Mutations in a nanobody modelled against a Bacillales DUF4183 domain-containing protein

A loop arginine stood out on the target, a DUF4183 domain-containing protein from Bacillales, as a positive charge beside a strand surface rich in valine and isoleucine. All structures and effects on binding described here came from a predictive model, and none was measured in a laboratory.

Target sequence, possibly a single domain: MENMFSSKKASFIPQPFLSLPKAQCGPKRLFIHPQQVDALTFYTLSDGQKRVYASIDALHGHGTNIILNPDEVSYMNLFINGILQSKQSYDVINGQLVIHTEDVPIKGTPIILQMLSIR

Starting nanobody (VHH), 124 residues: QVQLVESGGGLVQTGDSLRLSCAASGRTDYILNMGWFRQAPGKERELVAAIQVASGITYYADFAKGRFTISRDNAKNMLYLRMSSLKPEDTAVYYCAAEGVPPRSRGGKTEDYWGQGTQVTVSS

Modelled complex:
């Protein structure tokens, strides 16, 4: 079950020096707070062959050049050619976006990963 | 569904350099990471170096830093390990390994693929 590339703490290659997770148990809410949504959006273009994308593949001048992992955000959406993809059609693993669509998107197709944090 | 074939091992002398090669074939479009592991007689298999395929980010075990260099040719699906300043304690079977995501994987599960290994022997 455990992957050999993740056999030690230093194997957190995408985030080797981030602070340790902090668990905070705040008091029960006494009233409803307005929700805040922070969005980071990773933009790239398909080369017609790749299924695995990393921060180096970011389209310069568009959105962020960072791919956050699922445990770092509240929610993710993937758009291919502007069309929202099902959760089963992709994974994000150690800062790498993996496209599971039947066909690789045609070269030049926009691929957009939206990473939402709700606070 | 990834096959890995190592080459380049052999007998060398202390201080020599050696380059190991690993050819990857099959469903290589789903490979996330590749790396080199080694196993000396009576010891557990240990990571030598790894590279994240999409980003090119590398990682080295402490004993490899400054002496070994991992690299990859994406177009040829070739992984390399250049070893320099070799010592007798580097004597081991060296394995090429890859971590990939099966095409119908769910929840980010990965699979490990291994080559058959290539012997490196460093004489005194």
């Amino acid at each position: 079950m455990e992957n050999m590339f993740s056999s030690k703490k230093a194997s957190f290659i995408p985030q080797p020096f981030l602070s340790l997770p902090k668990a905070q148990c705040g008091p029960k809410r006494l009233f409803i707070h307005p929700q805040q949504v922070d969005a980071l959006t990773f933009y790239t273009l398909s080369d017609g062959q790749k299924r695995v994308y990393a921060s180096i593949d970011a389209l310069h001048g568009h959105g962020t050049n960072i791919i956050l992992n699922p445990d770092e955000v509240s929610y993710m959406n993937l758009f291919i050619n502007g069309i929202l993809q099902s959760k089963q059609s992709y994974d994000v693993i150690n800062g790498q976006l993996v496209i599971h669509t039947e066909d690789v998107p045609i070269k030049g197709t926009p691929i957009i990963l939206q990473m939402l944090s709700i606070r | 569904q990834v096959q890995l074939v190592e080459s380049g091992g052999g007998l060398v002398q202390t201080g020599d350099s050696l380059r190991l090669s690993c050819a990857a074939s099959g469903r290589t479009d789903y490979i996330l990471n590749m790396g080199w592991f080694r196993q000396a007689p009576g010891k557990e298999r240990e990571l030598v170096a790894a590279i994240q395929v999409a980003s090119g980010i590398t990682y080295y075990a402490d004993f490899a830093k400054g002496r070994f260099t991992i690299s990859r040719d994406n177009a040829k699906n070739m992984l390399y390990l250049r070893m320099s300043s070799l010592k007798p304690e580097d004597t081991a079977v060296y394995y090429c390994a890859a971590e990939g995501v099966p095409p119908r994987s769910r929840g980010g599960k990965t699979e490990d693929y291994w080559g058959q290994g290539t012997q490196v022997t460093v004489s005194s």

Numbering ran sequentially along each chain, without an antibody scheme. Initially, binder Asp29 and Tyr30 in CDR1 met that arginine, target Arg51. Binder Leu32 lay against target Val52, Ile93 and Gln96, while CDR2, CDR3 and the framework reached target Asn3, Met4 and Phe5. Each round mutated the incumbent, the best design up to that point.

Round 1. With p.Arg106Ser/p.Gly107Asp in CDR3, predicted affinity increased, and the variant became the incumbent. Binder Arg106 had only grazed target Gln88, whereas the shorter serine settled against it. Position 107 stayed at the margin of target Asp91, and binder Ser105 gained a backbone hydrogen bond to target His100. A compact polar residue may have let the loop sit closer, although neither mutation was tested alone.

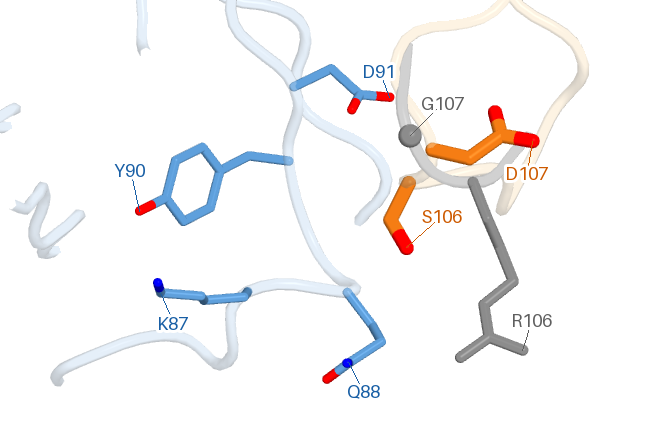
Mutations p.Arg106Ser/p.Gly107Asp near target Gln88 and Asp91, with old side chains gray, new ones orange and target residues blue. Each close-up shows one of several predicted models, with close polar atoms joined by dashes; the text follows the consensus of the predictions, so the two can differ.

Round 2. The CDR1 pair p.Leu32Thr/p.Asn33Val was less likely to bind, by the model, and was dropped. Of the leucine's packing with target Val52, Ile93 and Gln96, threonine kept only Val52, adding a backbone hydrogen bond to Gln96. Valine lost the asparagine's contact with target Phe5, and binder Tyr30 lost its hydrogen bond to target Arg51. New CDR3 contacts apparently did not compensate for the thinner hydrophobic cover.

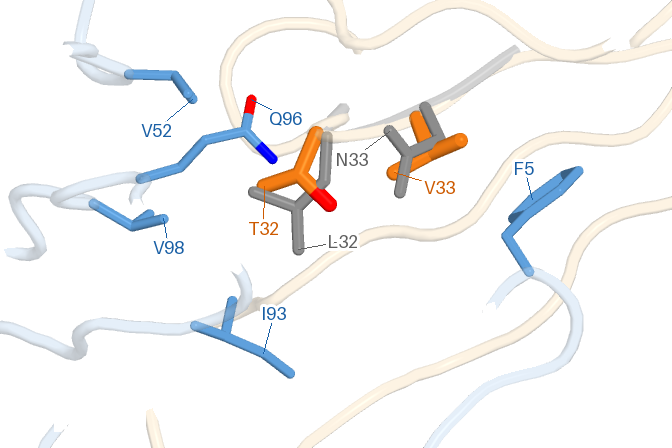
Mutations p.Leu32Thr/p.Asn33Val with target Phe5, Val52, Ile93 and Gln96.

Round 3. For p.Gln52Leu/p.Pro102Leu, predicted affinity decreased sharply, leaving the incumbent in place. Binder Gln52 in CDR2 had rested against target Gln96, which leucine scarcely reached, and binder Leu32 lost that partner too. In CDR3, Leu102 gave up the proline's faint contact with target His100. A branched hydrocarbon may have suited the target's amide poorly, or the loop may have needed proline's rigidity.

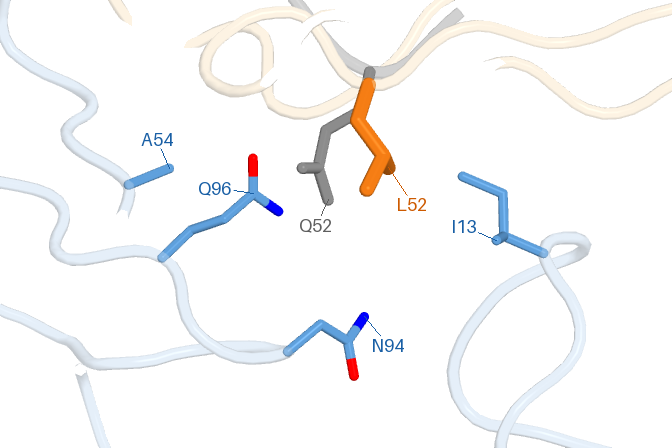
Mutation p.Gln52Leu near target Asn94 and Gln96.

Round 4. The mutations p.Gln52Asn/p.Gly100Ser made the binder far less likely to bind, by the model, and were discarded. No reliable complex emerged, so new contacts could not be read. Asparagine kept the amide but was a methylene shorter, perhaps too short to lie against target Gln96. Binder Gly100 had no stable contact, although serine could have restricted the CDR3 backbone.

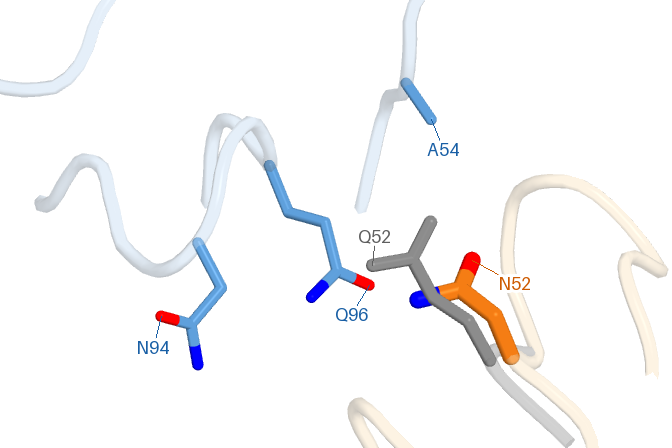
Mutation p.Gln52Asn beside target Ala54, Asn94 and Gln96.

Round 5. After p.Asp29Thr/p.Ala97Leu, predicted affinity decreased steeply and the incumbent stood. The model could not place this variant with confidence. Binder Asp29 had formed a salt bridge with target Arg51, which neutral threonine could not reproduce. Binder Ala97, at the base of CDR3, had no persistent contact, but added bulk there might also have contributed.

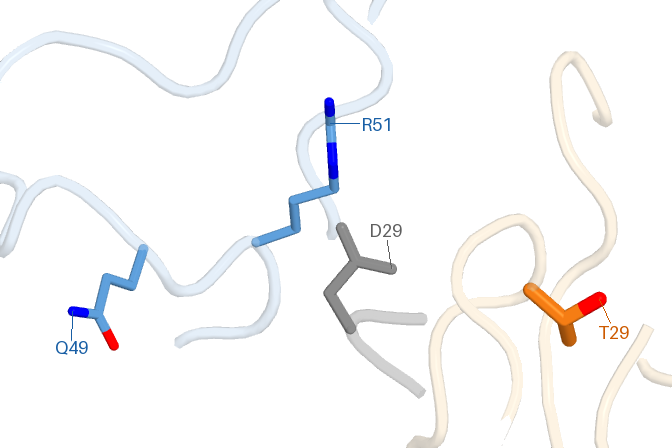
Mutation p.Asp29Thr near target Gln49 and Arg51, with the variant laid onto the earlier design's pose.

Round 6. The variant p.Ala54Tyr/p.Arg104Phe was much less likely to bind, by the model, and was rejected. Its position on the target was uncertain. Binder Ala54 in CDR2 had nestled against target Val52, Tyr53 and Ala54, where a ring plausibly lacked room. Binder Arg104 in CDR3 had no lasting contact to explain any share of the loss.

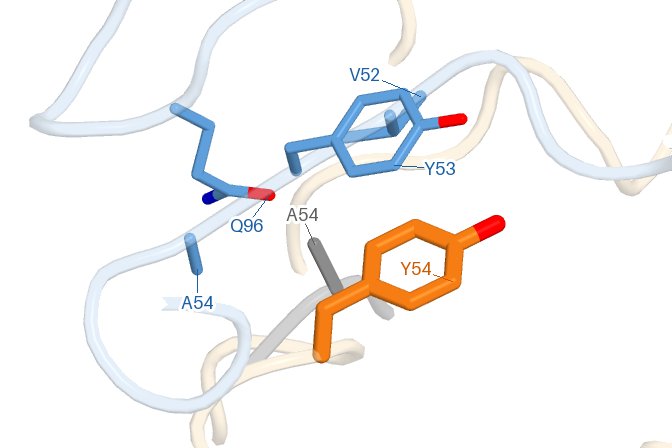
Mutation p.Ala54Tyr against target Val52, Tyr53 and Ala54.

Round 7. With p.Gly108Asn/p.Asp112Glu in CDR3, predicted affinity decreased, and neither was kept. Asn108 retained the glycine's backbone hydrogen bond to target Asp91, bonded to the backbone of target Val92 and leaned on Ile93. Position 112 exchanged weak contacts with target Asn3, Met4 and Phe5 for packing with Phe12. The binder also moved on the target, so these local gains may have come at the expense of the overall fit.

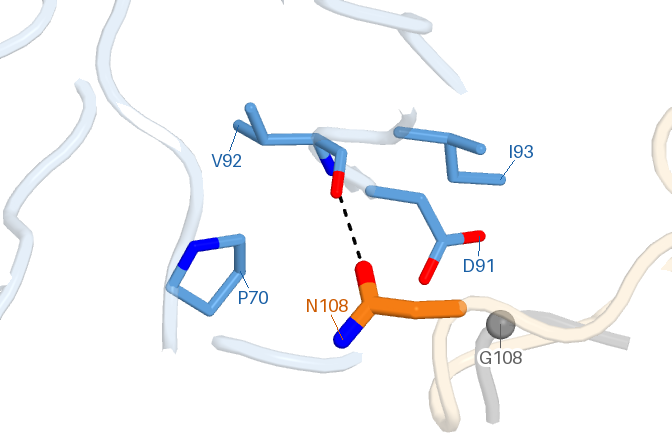
Mutation p.Gly108Asn alongside target Asp91, Val92 and Ile93.

Round 8. Introducing p.Asn33His/p.Pro103Glu left the binder far less likely to bind, by the model, and the incumbent remained. No dependable binding mode was found. Binder Asn33 had touched target Phe5, and binder Pro103 had brushed target His100. Histidine may have fitted badly, or glutamate may have loosened CDR3 and added an unwelcome charge.

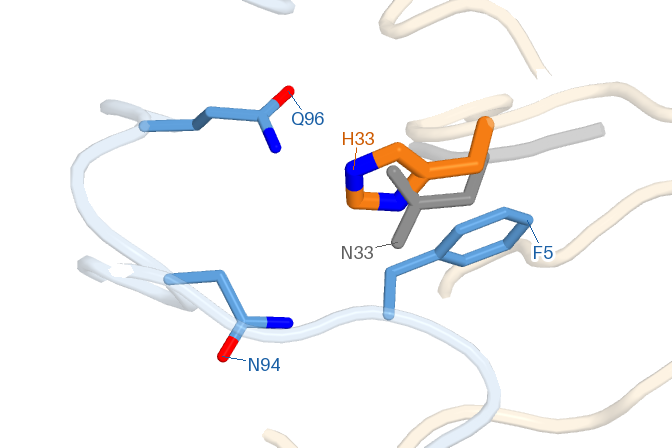
Mutation p.Asn33His near target Phe5, Asn94 and Gln96.

Round 9. For p.Tyr59Arg/p.Ser105Tyr, predicted affinity increased, and both were carried forward. In CDR2, where tyrosine had made no regular contact, the long arginine hydrogen-bonded to the backbone of target Phe5. In CDR3, Tyr105 gave up the serine's backbone bond to target His100 and spread its ring over target Gln88 and Asp91. Binder Ser106 left Gln88 and bonded to Asp91 through backbone and side chain. This fuller engagement of the carboxylate probably helped outweigh lost packing with target Tyr53 and His100.

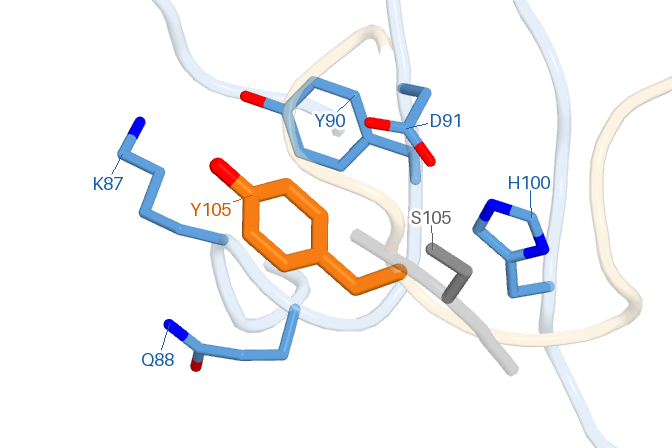
Mutation p.Ser105Tyr with target Gln88, Asp91 and His100.

Round 10. The pair p.Ala54Leu/p.Arg104Gly brought a large decrease in predicted affinity and was set aside. The complex could not be modelled reliably. Leucine may have crowded target Val52 and Ala54, which the binder's alanine had touched. Binder Arg104 by now made a backbone hydrogen bond to target His100, and glycine's flexibility could have unsettled it.

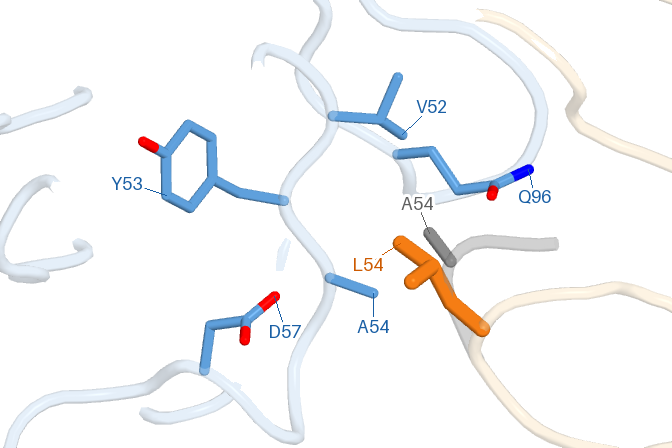
Mutation p.Ala54Leu facing target Val52, Tyr53 and Ala54.

Round 11. Carrying p.Leu32Tyr/p.Ala54Met, the binder was much less likely to bind, by the model, so the incumbent was retained. It docked in a different arrangement. Tyr32 lay against target Asp91, Ile93, Val98 and His100, having left Val52 and Gln96. Met54 abandoned target Val52 and Ala54 and only skimmed Asp91. The original seat apparently could not accommodate both enlarged side chains.

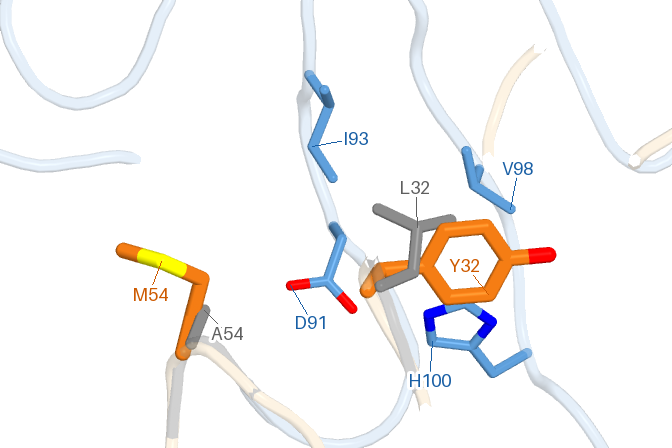
Mutations p.Leu32Tyr/p.Ala54Met with target Asp91, Ile93, Val98 and His100, the old binder laid onto the new pose.

Round 12. Under p.Asp29Ser/p.Ser106Tyr, predicted affinity decreased markedly, and the variant was dropped. Ser29 still touched target Arg51 but could not form the salt bridge. Tyr106 lost the serine's hydrogen bonds to target Asp91, and the backbone bonds from binder Asp107 and Gly108 disappeared with them. The ring may have pushed the loop off the carboxylate, although weakening either polar anchor could have explained the result.

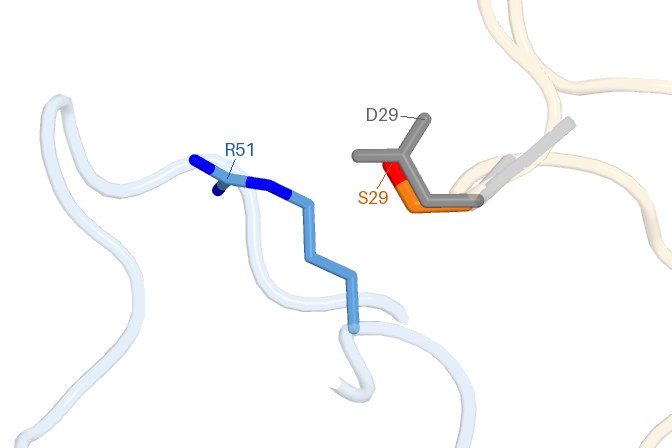
Mutation p.Asp29Ser beside target Arg51.

Round 13. The combination p.Asn33Tyr/p.Asp107Gly was more likely to bind, by the model, and replaced the incumbent. Tyr33 kept the asparagine's packing with target Phe5 and added a hydrogen bond to target Gln96, as suited a long aromatic side chain with a polar tip. Restoring Gly107 preserved the backbone bond to target Asp91 while removing a nearby like charge. Either mutation may have offset the contacts lost with target Asn3, Met4 and Ala54.

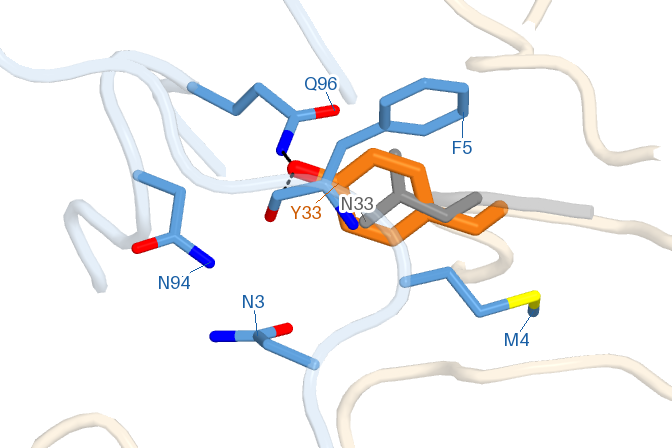
Mutation p.Asn33Tyr near target Phe5, Asn94 and Gln96.

Round 14. With p.Ala54Phe/p.Asp112Phe, predicted affinity decreased greatly, and both were discarded. Phe54 kept the alanine's contact with target Val52 and reached target Lys50, but the binder was displaced. Position 112 had no consistent contact before or after. Bulk at position 54 was again a plausible cause, though never tested alone.

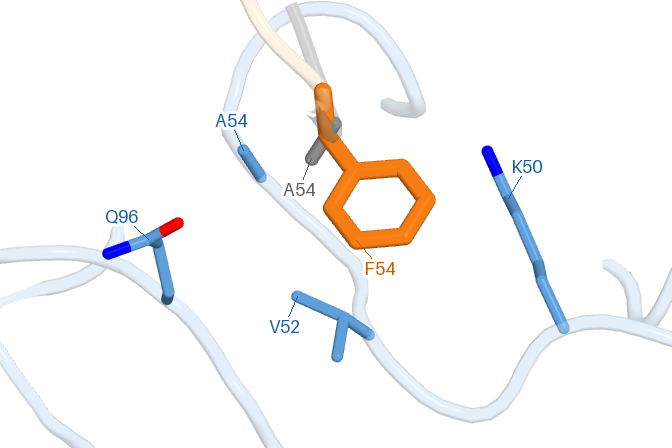
Mutation p.Ala54Phe near target Lys50, Val52 and Ala54.

Round 15. The mutations p.Ile51Val/p.Thr110His left the design far less likely to bind, by the model, and were not adopted. Binder position 51 in CDR2 stayed clear of the target. In CDR3, His110 touched target Ile93, as threonine had, and also Met1. However, binder Tyr30 and Val101 lost target Val98, and binder Arg104 lost its backbone bond to target His100. The larger ring may have levered the loops away from that strand.

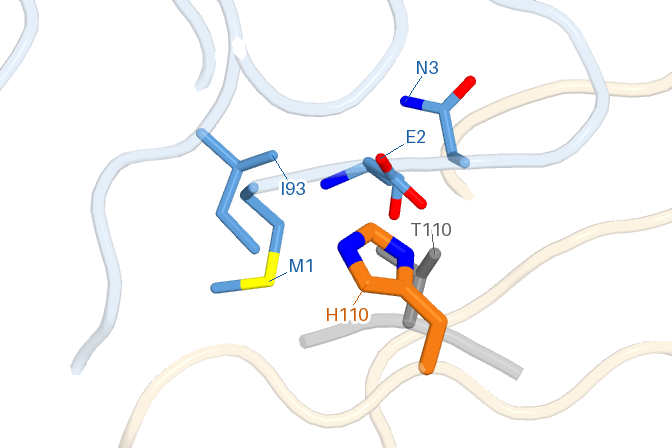
Mutation p.Thr110His among target Met1, Asn3 and Ile93.

Round 16. For p.Ile31Tyr/p.Ile57Val, predicted affinity decreased heavily, and the incumbent held. The model found no trustworthy placement. Binder Ile31 in CDR1 had only glanced off target Val52, and Ile57 in CDR2 had no sustained contact, so the contacts did not explain the loss.

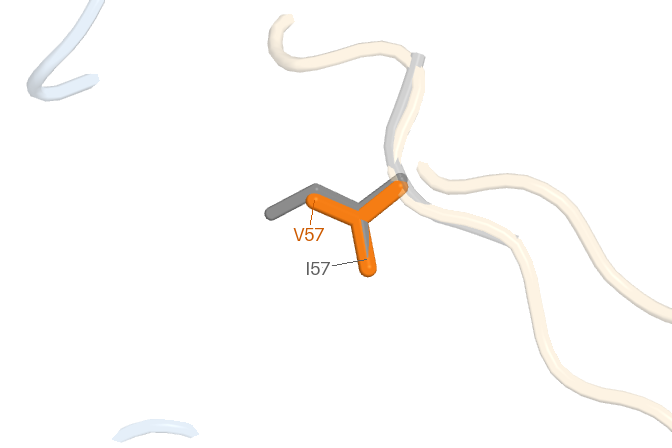
Mutation p.Ile57Val, with the variant laid onto the earlier design's pose and no target residue close enough to draw.

Round 17. The variant p.Tyr33Val/p.Ile51Arg was much less likely to bind, by the model, and was rejected. Valine lost both the packing with target Phe5 and the hydrogen bond to target Gln96, presumably lacking the reach and the hydroxyl. The binder's new arginine, like the isoleucine before it, stayed off the target. Binder Val101 also lost target Ile93, and gains at target Tyr53, Ala54 and Lys87 evidently did not compensate.

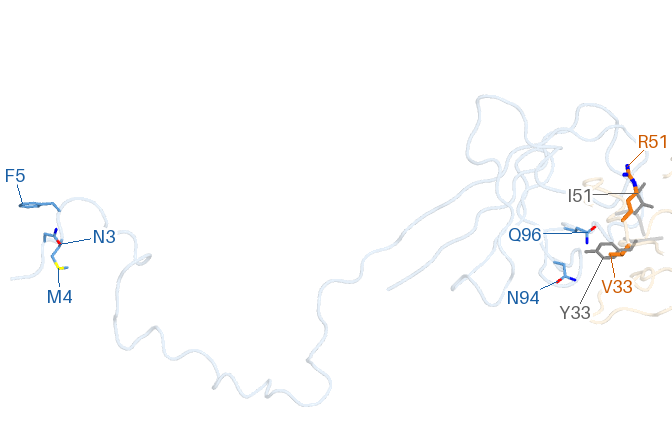
Mutations p.Tyr33Val/p.Ile51Arg with target Phe5, Asn94 and Gln96.

The best design overall came from round 13 and carried p.Asn33Tyr/p.Tyr59Arg/p.Ser105Tyr/p.Arg106Ser relative to the start. It was far more likely to bind than the starting nanobody, by the model, and its interface was predicted with confidence. The Arg59 hydrogen bond of round 9 was not among its final contacts.

Final sequence: QVQLVESGGGLVQTGDSLRLSCAASGRTDYILYMGWFRQAPGKERELVAAIQVASGITRYADFAKGRFTISRDNAKNMLYLRMSSLKPEDTAVYYCAAEGVPPRYSGGKTEDYWGQGTQVTVSS

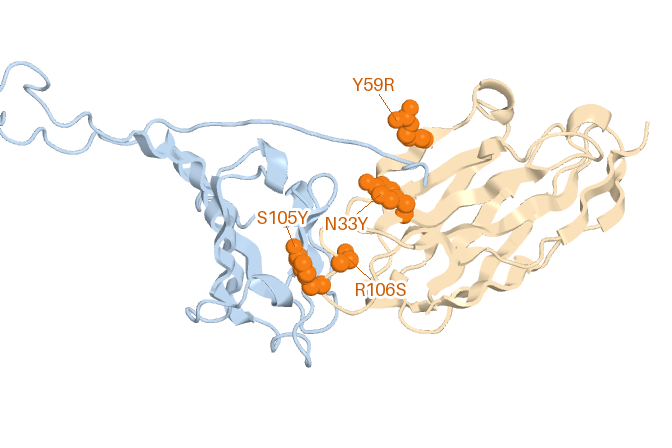
The whole final complex, with the target pale blue, the binder pale orange and side chains that differ from the start as orange spheres.

The predictions favored polar anchors around a hydrophobic center. Target Arg51 was best met by an acidic residue at binder position 29, supported by Tyr30. Target Asp91 suited a small hydroxyl side chain at binder position 106 and the backbone of Gly107 and Gly108, with Tyr105 covering it and target Gln88. Between these anchors, binder Tyr30, Leu32, Val101 and Thr110 covered target Val52, Ile93 and Val98. Binder Tyr33 bridged target Phe5 and Gln96, aided by the full-length glutamine at position 52, while framework Phe37 met target Met4.

The predictions disfavored enlarging binder Ala54, neutralizing Asp29, replacing Leu32 or Gln52, placing valine or histidine at position 33, and adding bulk at 106, 108 or 110. Because every round paired its mutations, these preferences remained inferences. New contacts did not rescue variants that moved the binder or loosened its established hold.